# Substitutions in a minibinder against a cystatin-A-like protein

The target is a cystatin-A-like protein from the carp family, Cyprinidae, and the sequence used may represent one domain of it. The site is a face of β-strands bordered by loops and part of a helix.

Target sequence: MSNFGGWSDIKLFNPEVKRICFEVRPEIEKKIGTDFKIFIPVVYSSQLVAGKNYMFKVLVNVDGDGVCVHALIFQALPCDGGELIVTEIQYPKSVDDPLIPPEHLQK

Starting binder, 89 residues: DPEEEAEDFIEAILKAPSPEEQAEAIVEFIEKYKSKFDPKAAEKVIKLIMRLFKLIFKVAKKNDGEDPDELEPLIREIIRELLYILFNQ

Predicted complex (target, then binder):
């Protein structure tokens, strides 16, 4: 059941999505400007477009009440080469902050 | 055999030598069982998992150098509730 304009319900990571999340980890760290000591994918949502969008919640800091990154990733279709692009980052986020896709992708 | 599975995961989490390894043990538990959760229970499952992460990180930060077993009953309760959802949904 979708909650935001074609976005999936919040899901736990599976092996394929986890691989995608770790593949884009260097770009996430570069865009934030920090090399994280921990990087633990927690939950995600996805949206079918011409390709696929992912919204990841990743736990990156254990200090205080925990700090997360919410990252938006675009995966191109296989026929287009399957490129992964980090399109938006929301940081810092708390563990309790909901995954909310950017407004221009809601609908 | 859910009780034996629960004890195995509880021990793996509690005996892990660092908060990072405790978090990894939680992720391995999730990976093992995620396909068996009823979609109707997914929100509750996610909330319980988030509570579990918060507990292990609070222990690590407050009790640097202390015995992490002070929160063991709370961790046990959450793991047992997760497995109860799995086997009685």
């Amino acid at each position: 059941m979708s909650n935001f304009g074609g976005w999936s319900d919040i899901k736990l990571f599976n092996p394929e999505v986890k691989r995608i999340c770790f593949e884009v980890r260097p770009e996430i760290e570069k865009k934030i400007g920090t090399d994280f000591k921990i990087f633990i994918p927690v939950v995600y949502s996805s949206q079918l477009v011409a390709g696929k969008n992912y919204m990841f919640k990743v736990l990156v800091n254990v200090d205080g009440d925990g700090v997360c990154v919410h990252a938006l990733i675009f995966q191109a279709l296989p026929c287009d080469g399957g490129e992964l692009i980090v399109t938006e980052i929301q940081y810092p986020k708390s563990v309790d902050d909901p995954l909310i896709p950017p407004e221009h992708l809601q609908k | 055999d859910p009780e034996e599975e629960a004890e195995d995961f509880i021990e793996a989490i509690l005996k892990a030598p660092s908060p990072e390894e405790q978090a990894e043990a939680i992720v391995e538990f999730i990976e093992k069982y995620k396909s068996k959760f009823d979609p109707k229970a997914a929100e509750k499952v996610i909330k319980l998992i988030m509570r579990l992460f918060k507990l292990i990180f609070k222990v690590a930060k407050k009790n640097d150098g202390e015995d992490p077993d002070e929160l063991e009953p709370l961790i046990r309760e959450i793991i047992r509730e997760l497995l109860y959802i799995l086997f009685n949904q």

All structures and outcomes described here are computed predictions, not measurements.

The starting binder meets the target mainly through helices 2 and 3. Its Ile30, Ile46 and Ile49 gather around target Leu12, while its Met50, Phe53 and Phe57 cover a hydrophobic patch that includes target Val42 and Leu59. Each variant carries substitutions in the binder and is compared with its parent, the best design so far.

## Phe23, Asp31 and Met49

With phenylalanine in place of Ala23, aspartate in place of Glu31 and methionine in place of Ile49, the variant ranks level with the parent, which is kept. On helix 2, the new ring rests on target Ile40, which alanine only grazes, while Asp31 loses a faint contact with target Lys18. Met49 preserves the contact with target Leu12.

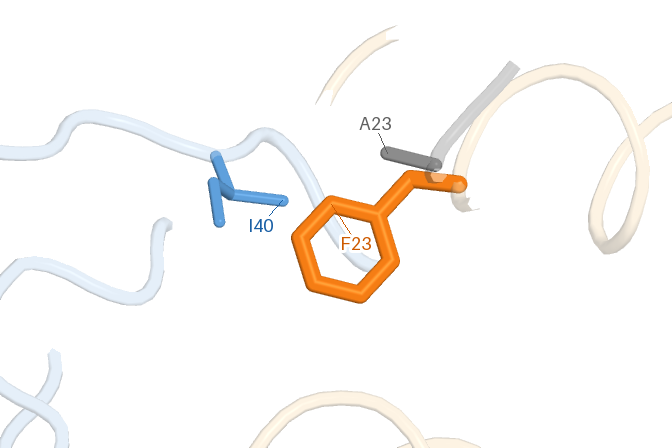
Phenylalanine in place of Ala23 beside target Ile40, with the old binder laid onto the new pose (old side chain gray, new orange, target residues blue). Dashes in these pictures mark polar contacts in a single prediction; some don't hold up in repeat predictions, and the text doesn't count them.

## Asn45, Glu53 and Asn54

Asparagine in place of Val45, glutamate in place of Phe53 and asparagine in place of Lys54 are together expected to hurt. In the parent, these helix 3 residues respectively brush target Leu12, cover target Leu59 and form a salt bridge with target Asp96. The variant has no reliable pose, plausibly because polar groups now face hydrophobic surface.

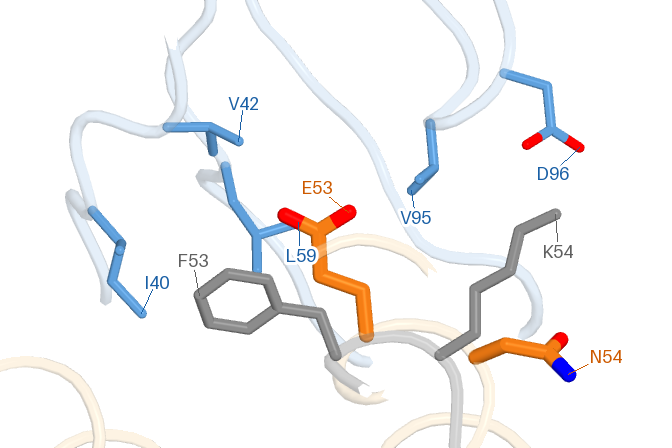
Glutamate in place of Phe53 and asparagine in place of Lys54, with target Ile40, Leu59 and Asp96.

## Val23 and Leu57

Valine in place of Ala23 and leucine in place of Phe57 leave the ranking essentially unchanged, and the parent stays. Val23 makes fuller contact with target Ile40. On helix 3, Leu57 keeps target Val62 but gives up target Leu59, so a gain and a loss may cancel.

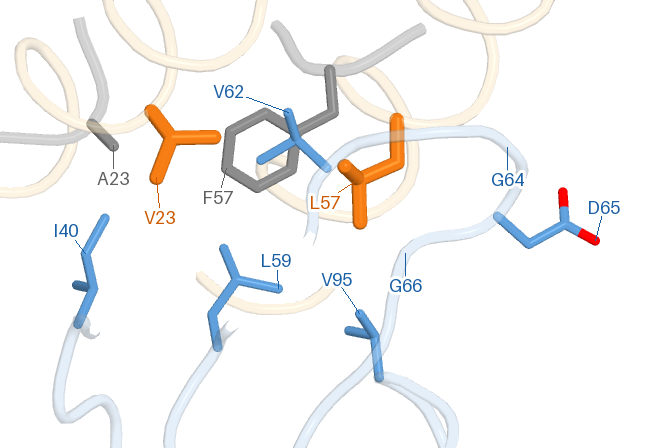
Leucine in place of Phe57 and valine in place of Ala23, with target Ile40, Leu59 and Val62.

## Asp57 and Asn58

The variant with aspartate in place of Phe57 and asparagine in place of Lys58 underperforms in silico. Its placement on the target is uncertain. Lys58 has no lasting contact to lose, so the likelier cause is a carboxylate replacing the ring that covers target Leu59 and Val62.

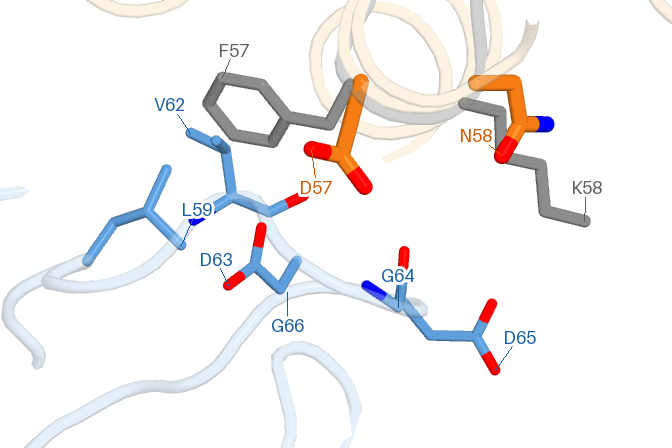
Aspartate in place of Phe57 and asparagine in place of Lys58, laid onto the parent's pose near target Leu59 and Val62.

## Ala27 and Tyr57

Alanine in place of Val27 and tyrosine in place of Phe57 give a comparable predicted binder, and neither is retained. Ala27 loses light contacts with target Lys18 and Ile40. Tyr57 leaves target Leu59 and lies along the target loop from Val62 to Gly64, hydrogen bonding to the Gly64 backbone.

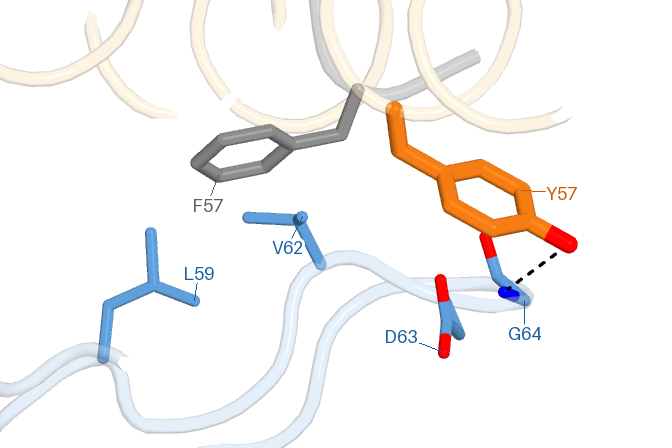
Tyrosine in place of Phe57, with target Leu59, Val62, Asp63 and Gly64.

## Phe23, Ile50 and Asn54

Combining phenylalanine in place of Ala23, isoleucine in place of Met50 and asparagine in place of Lys54 makes little difference in silico, so the parent remains. In a shifted pose, Phe23 spans target Ile40 and Val42, but Ile50 loses target Val42 and Val43, keeping only Val95. The salt bridge to target Asp96 disappears, perhaps offset by a new one from binder Glu24 to target Lys18.

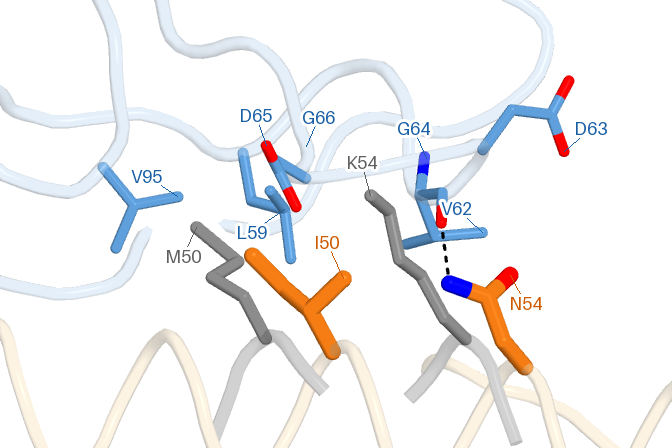
Isoleucine in place of Met50 and asparagine in place of Lys54 near target Val62, Gly64 and Val95, with the old binder laid onto the new pose.

## Ile34, Asn54 and Val61

With isoleucine in place of Lys34, asparagine in place of Lys54 and valine in place of Lys61, the variant ranks alongside the parent without replacing it. Loop residue 34 trades target Asn14 for Leu12, and Val61 still meets target Gly64. The salt bridge to target Asp96 again vanishes at no net cost, suggesting that it is dispensable.

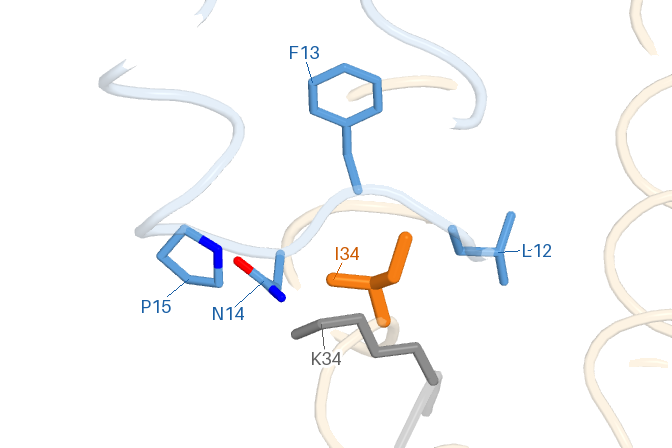
Isoleucine in place of Lys34, with target Leu12, Phe13, Asn14 and Pro15.

## Lys20 and Phe31

Lysine in place of Glu20 and phenylalanine in place of Glu31 make a poorer predicted binder. In the parent, Glu20 lies against target Ile38 and Glu31 just reaches target Lys18. The variant finds no dependable pose. Removing two acids may make helix 2 less suited to that lysine, though these sparse contacts do not settle the cause.

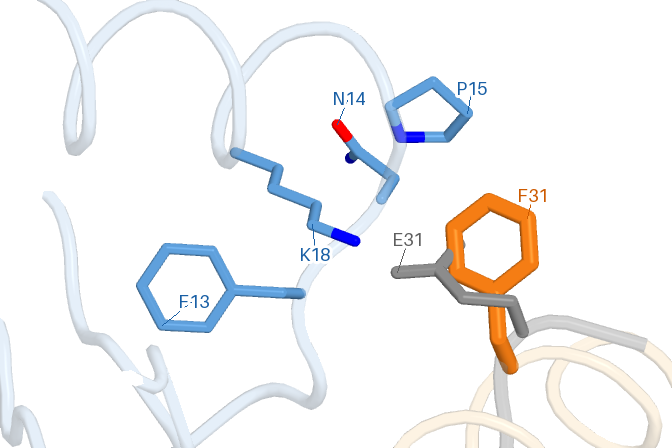
Phenylalanine in place of Glu31, with target Phe13, Asn14, Pro15 and Lys18.

## Asp28 and Ile53

The variant with aspartate in place of Glu28 and isoleucine in place of Phe53 ranks far better and becomes the parent. Asp28 forms a salt bridge with target Lys18, where glutamate has no stable partner. Ile53 keeps target Leu59 and adds Ile40.

The pose shifts, bringing binder Ala23 onto target Ile40 and binder Glu31 onto target Leu12 and Asn14. Meanwhile, binder Lys54, Phe57 and Lys61 release target Asp96, Leu59 and Gly64, respectively. A smaller hydrophobic residue at 53 may let helix 2 settle closer, but neither substitution is tested alone.

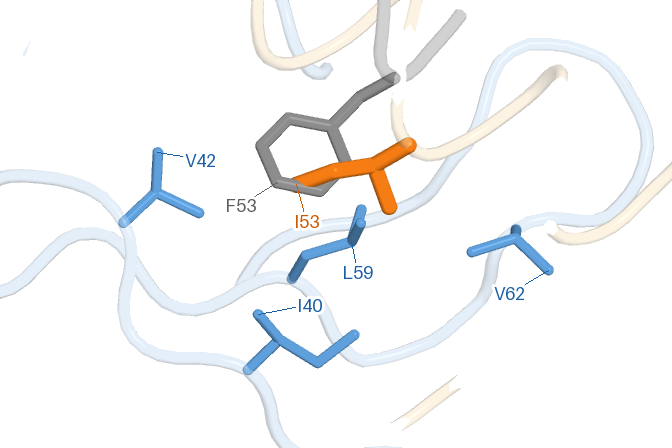
Isoleucine in place of Phe53, with target Ile40, Val42, Leu59 and Val62.

## Arg24 and Pro28

Arginine in place of Glu24 and proline in place of Asp28 are expected to hurt greatly. The parent's Glu24 skims target Phe22 and Phe39, and its Asp28 pairs with target Lys18. No trustworthy pose emerges for the variant. Proline removes that pairing and may distort helix 2, while arginine could repel the lysine.

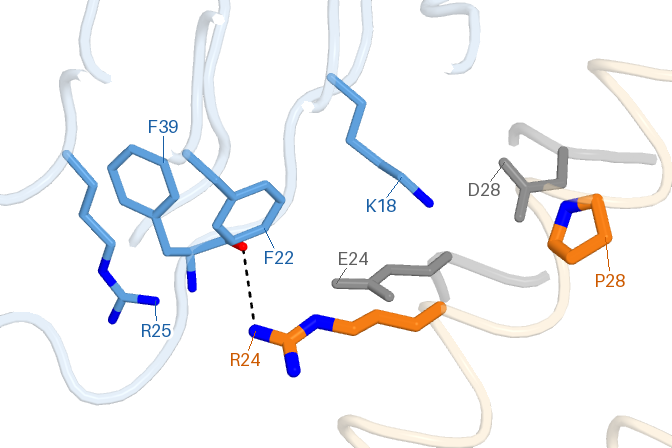
Arginine in place of Glu24 and proline in place of Asp28, with target Lys18, Phe22, Arg25 and Phe39.

## Val31, Leu37 and Asn50

With valine in place of Glu31, leucine in place of Phe37 and asparagine in place of Met50, the design ranks worse. As the pose shifts, Val31 moves from target Leu12 toward Phe13 and Pro15, and Leu37 adds a backbone hydrogen bond with target Ile10. Whereas Met50 covers target Val42, Leu59 and Val95, Asn50 only grazes target Leu59 and the following loop. That lost hydrophobic packing may outweigh the gains.

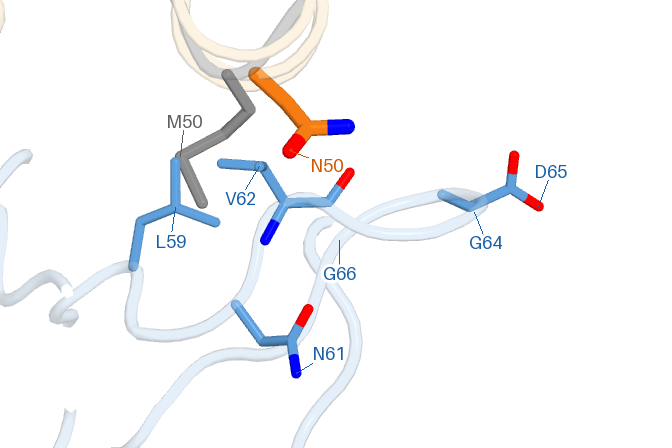
Asparagine in place of Met50 near target Leu59, Asn61 and Val62, with the old binder laid onto the new pose.

## Arg31 and Arg43

Carrying arginine in place of both Glu31 and Glu43, the variant outperforms the parent in silico and succeeds it. Arg31 retains target Leu12 and Asn14 and adds a hydrogen bond to the backbone of target Phe13, a role suited to its long side chain and many donors. Binder Ile49 also gains target Val42. Position 43 makes no persistent contact either way, so Arg31 is the likelier contributor, although overall charge may matter too.

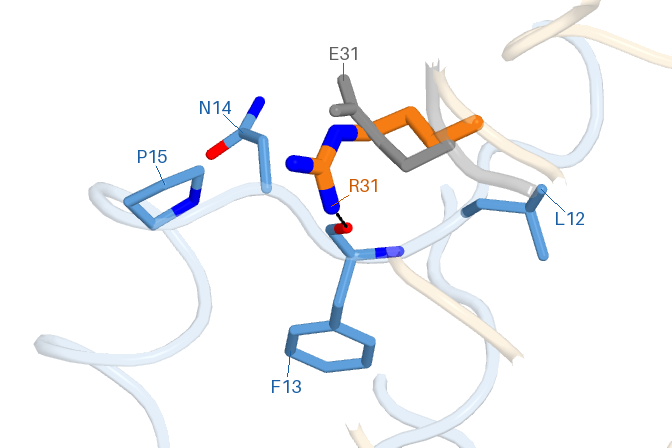
Arginine in place of Glu31, with target Leu12, Phe13, Asn14 and Pro15.

## Val46 and Asn49

Valine in place of Ile46 and asparagine in place of Ile49 yield a far poorer predicted binder. In the parent, Ile46 sits against target Val43 and Lys57, and Ile49 against target Val42. Both positions disengage and the binder adopts a different pose, suggesting that their hydrophobic bulk helps seat helix 3.

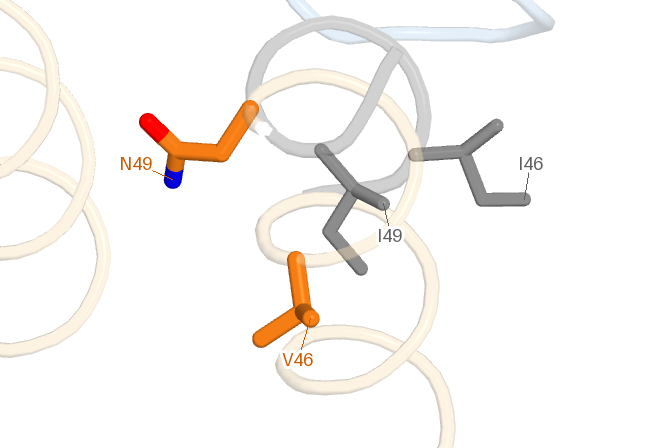
Valine in place of Ile46 and asparagine in place of Ile49, with the old binder laid onto the new pose and no target residue drawn.

## Thr20, Ala36 and Ile47

Threonine in place of Glu20, alanine in place of Lys36 and isoleucine in place of Lys47 are together expected to help, and this variant becomes the parent. Position 20 remains peripheral. Lys36 lies against target Lys11, which alanine merely brushes, possibly relieving repulsion. Ile47 makes fuller contact with target Asp96 than lysine does. The gain comes despite loss of the salt bridge between binder Asp28 and target Lys18.

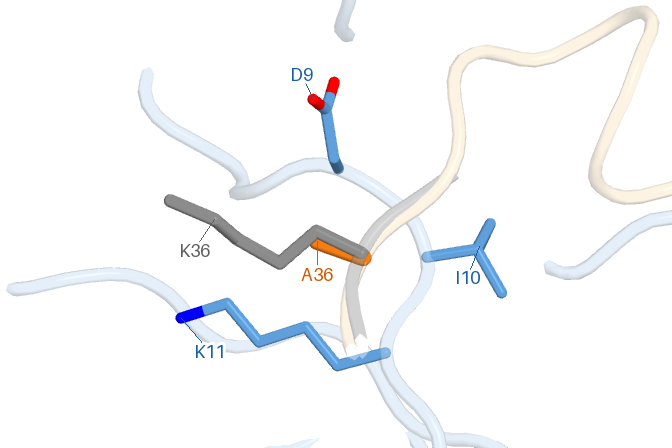
Alanine in place of Lys36, with target Asp9, Ile10 and Lys11.

## Ala31 and Ile57

With alanine in place of Arg31 and isoleucine in place of Phe57, the variant ranks far worse. Ala31 loses the hydrogen bond and nearly all contact with the target loop from Leu12 to Asn14. Phe57 by now covers target Ile38, Ile40 and Val62, a patch that isoleucine scarcely reaches. Binder Ile47 and Ile49 also lose their packing against target Asp96 and Val42.

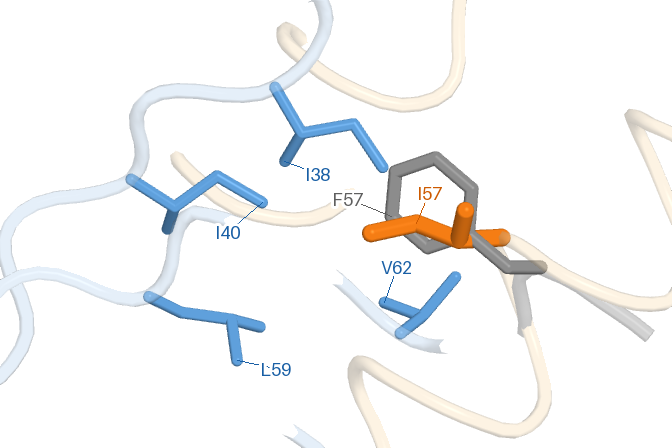
Isoleucine in place of Phe57, with target Ile38, Ile40, Leu59 and Val62.

## Thr18 and Ile57

Threonine in place of Ser18 and isoleucine in place of Phe57 give a variant that underperforms in silico. Binder loop position 18 has no regular target contact in either form. Ile57 keeps only target Val62, and binder Ile47 again loses target Asp96. The missing ring probably explains the decline, and the larger fall in the preceding variant suggests that Arg31 matters as well.

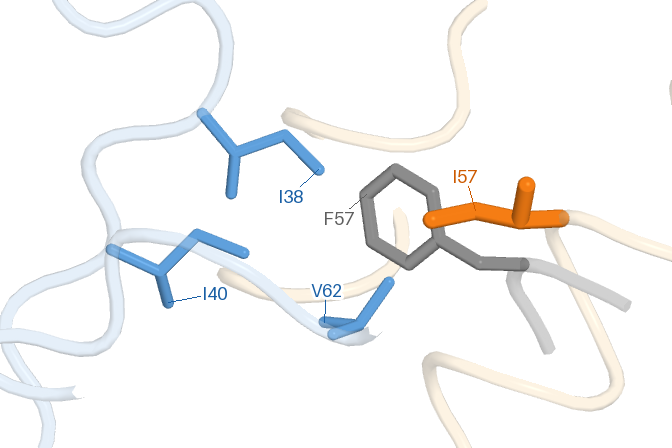
Isoleucine in place of Phe57, with target Ile38, Ile40 and Val62.

## The resulting design

The best design carries Thr20, Asp28, Arg31, Ala36, Arg43, Ile47 and Ile53. It ranks far better than the start, and its interface is predicted with confidence.

Final sequence: DPEEEAEDFIEAILKAPSPTEQAEAIVDFIRKYKSAFDPKAARKVIILIMRLIKLIFKVAKKNDGEDPDELEPLIREIIRELLYILFNQ

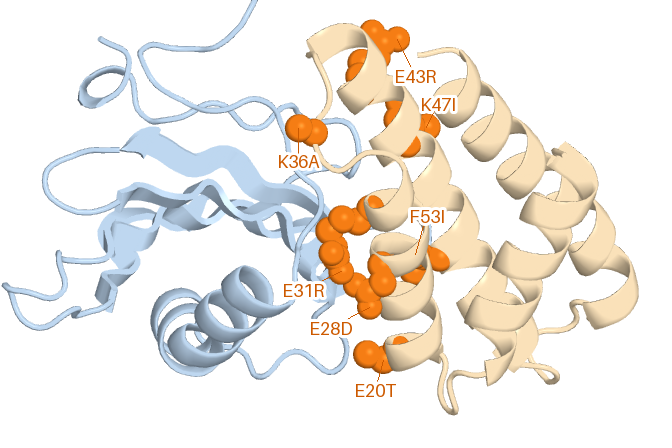
The whole final complex, with the target pale blue, the binder pale orange and side chains that differ from the start as orange spheres.

## What the target wants

The predictions favor a hydrophobic helix 3 laid across the target's strands. Binder Ile46, Ile49 and Met50 cover the surface around target Val42 and Val43, a compact Ile53 joins target Ile40 and Leu59, and an aromatic Phe57 spans target Ile38, Ile40 and Val62. Leucine and tyrosine appear tolerated at 57, but are tried only on the starting design.

At the rim, the predictions favor hydrogen bonds to the target's backbone: from a long donor such as binder Arg31 to target Phe13, and from the main chain of binder Ser35 and Phe37 to target Leu12 and Ile10. They also favor an acid near target Lys18, supplied in the end by binder Glu24, and perhaps a small neutral residue at 36.

The changes to avoid, inferred from combined substitutions, are polar residues at binder positions 49, 50 and 53, aspartate or isoleucine at 57, proline within helix 2, and trimming Arg31 to alanine.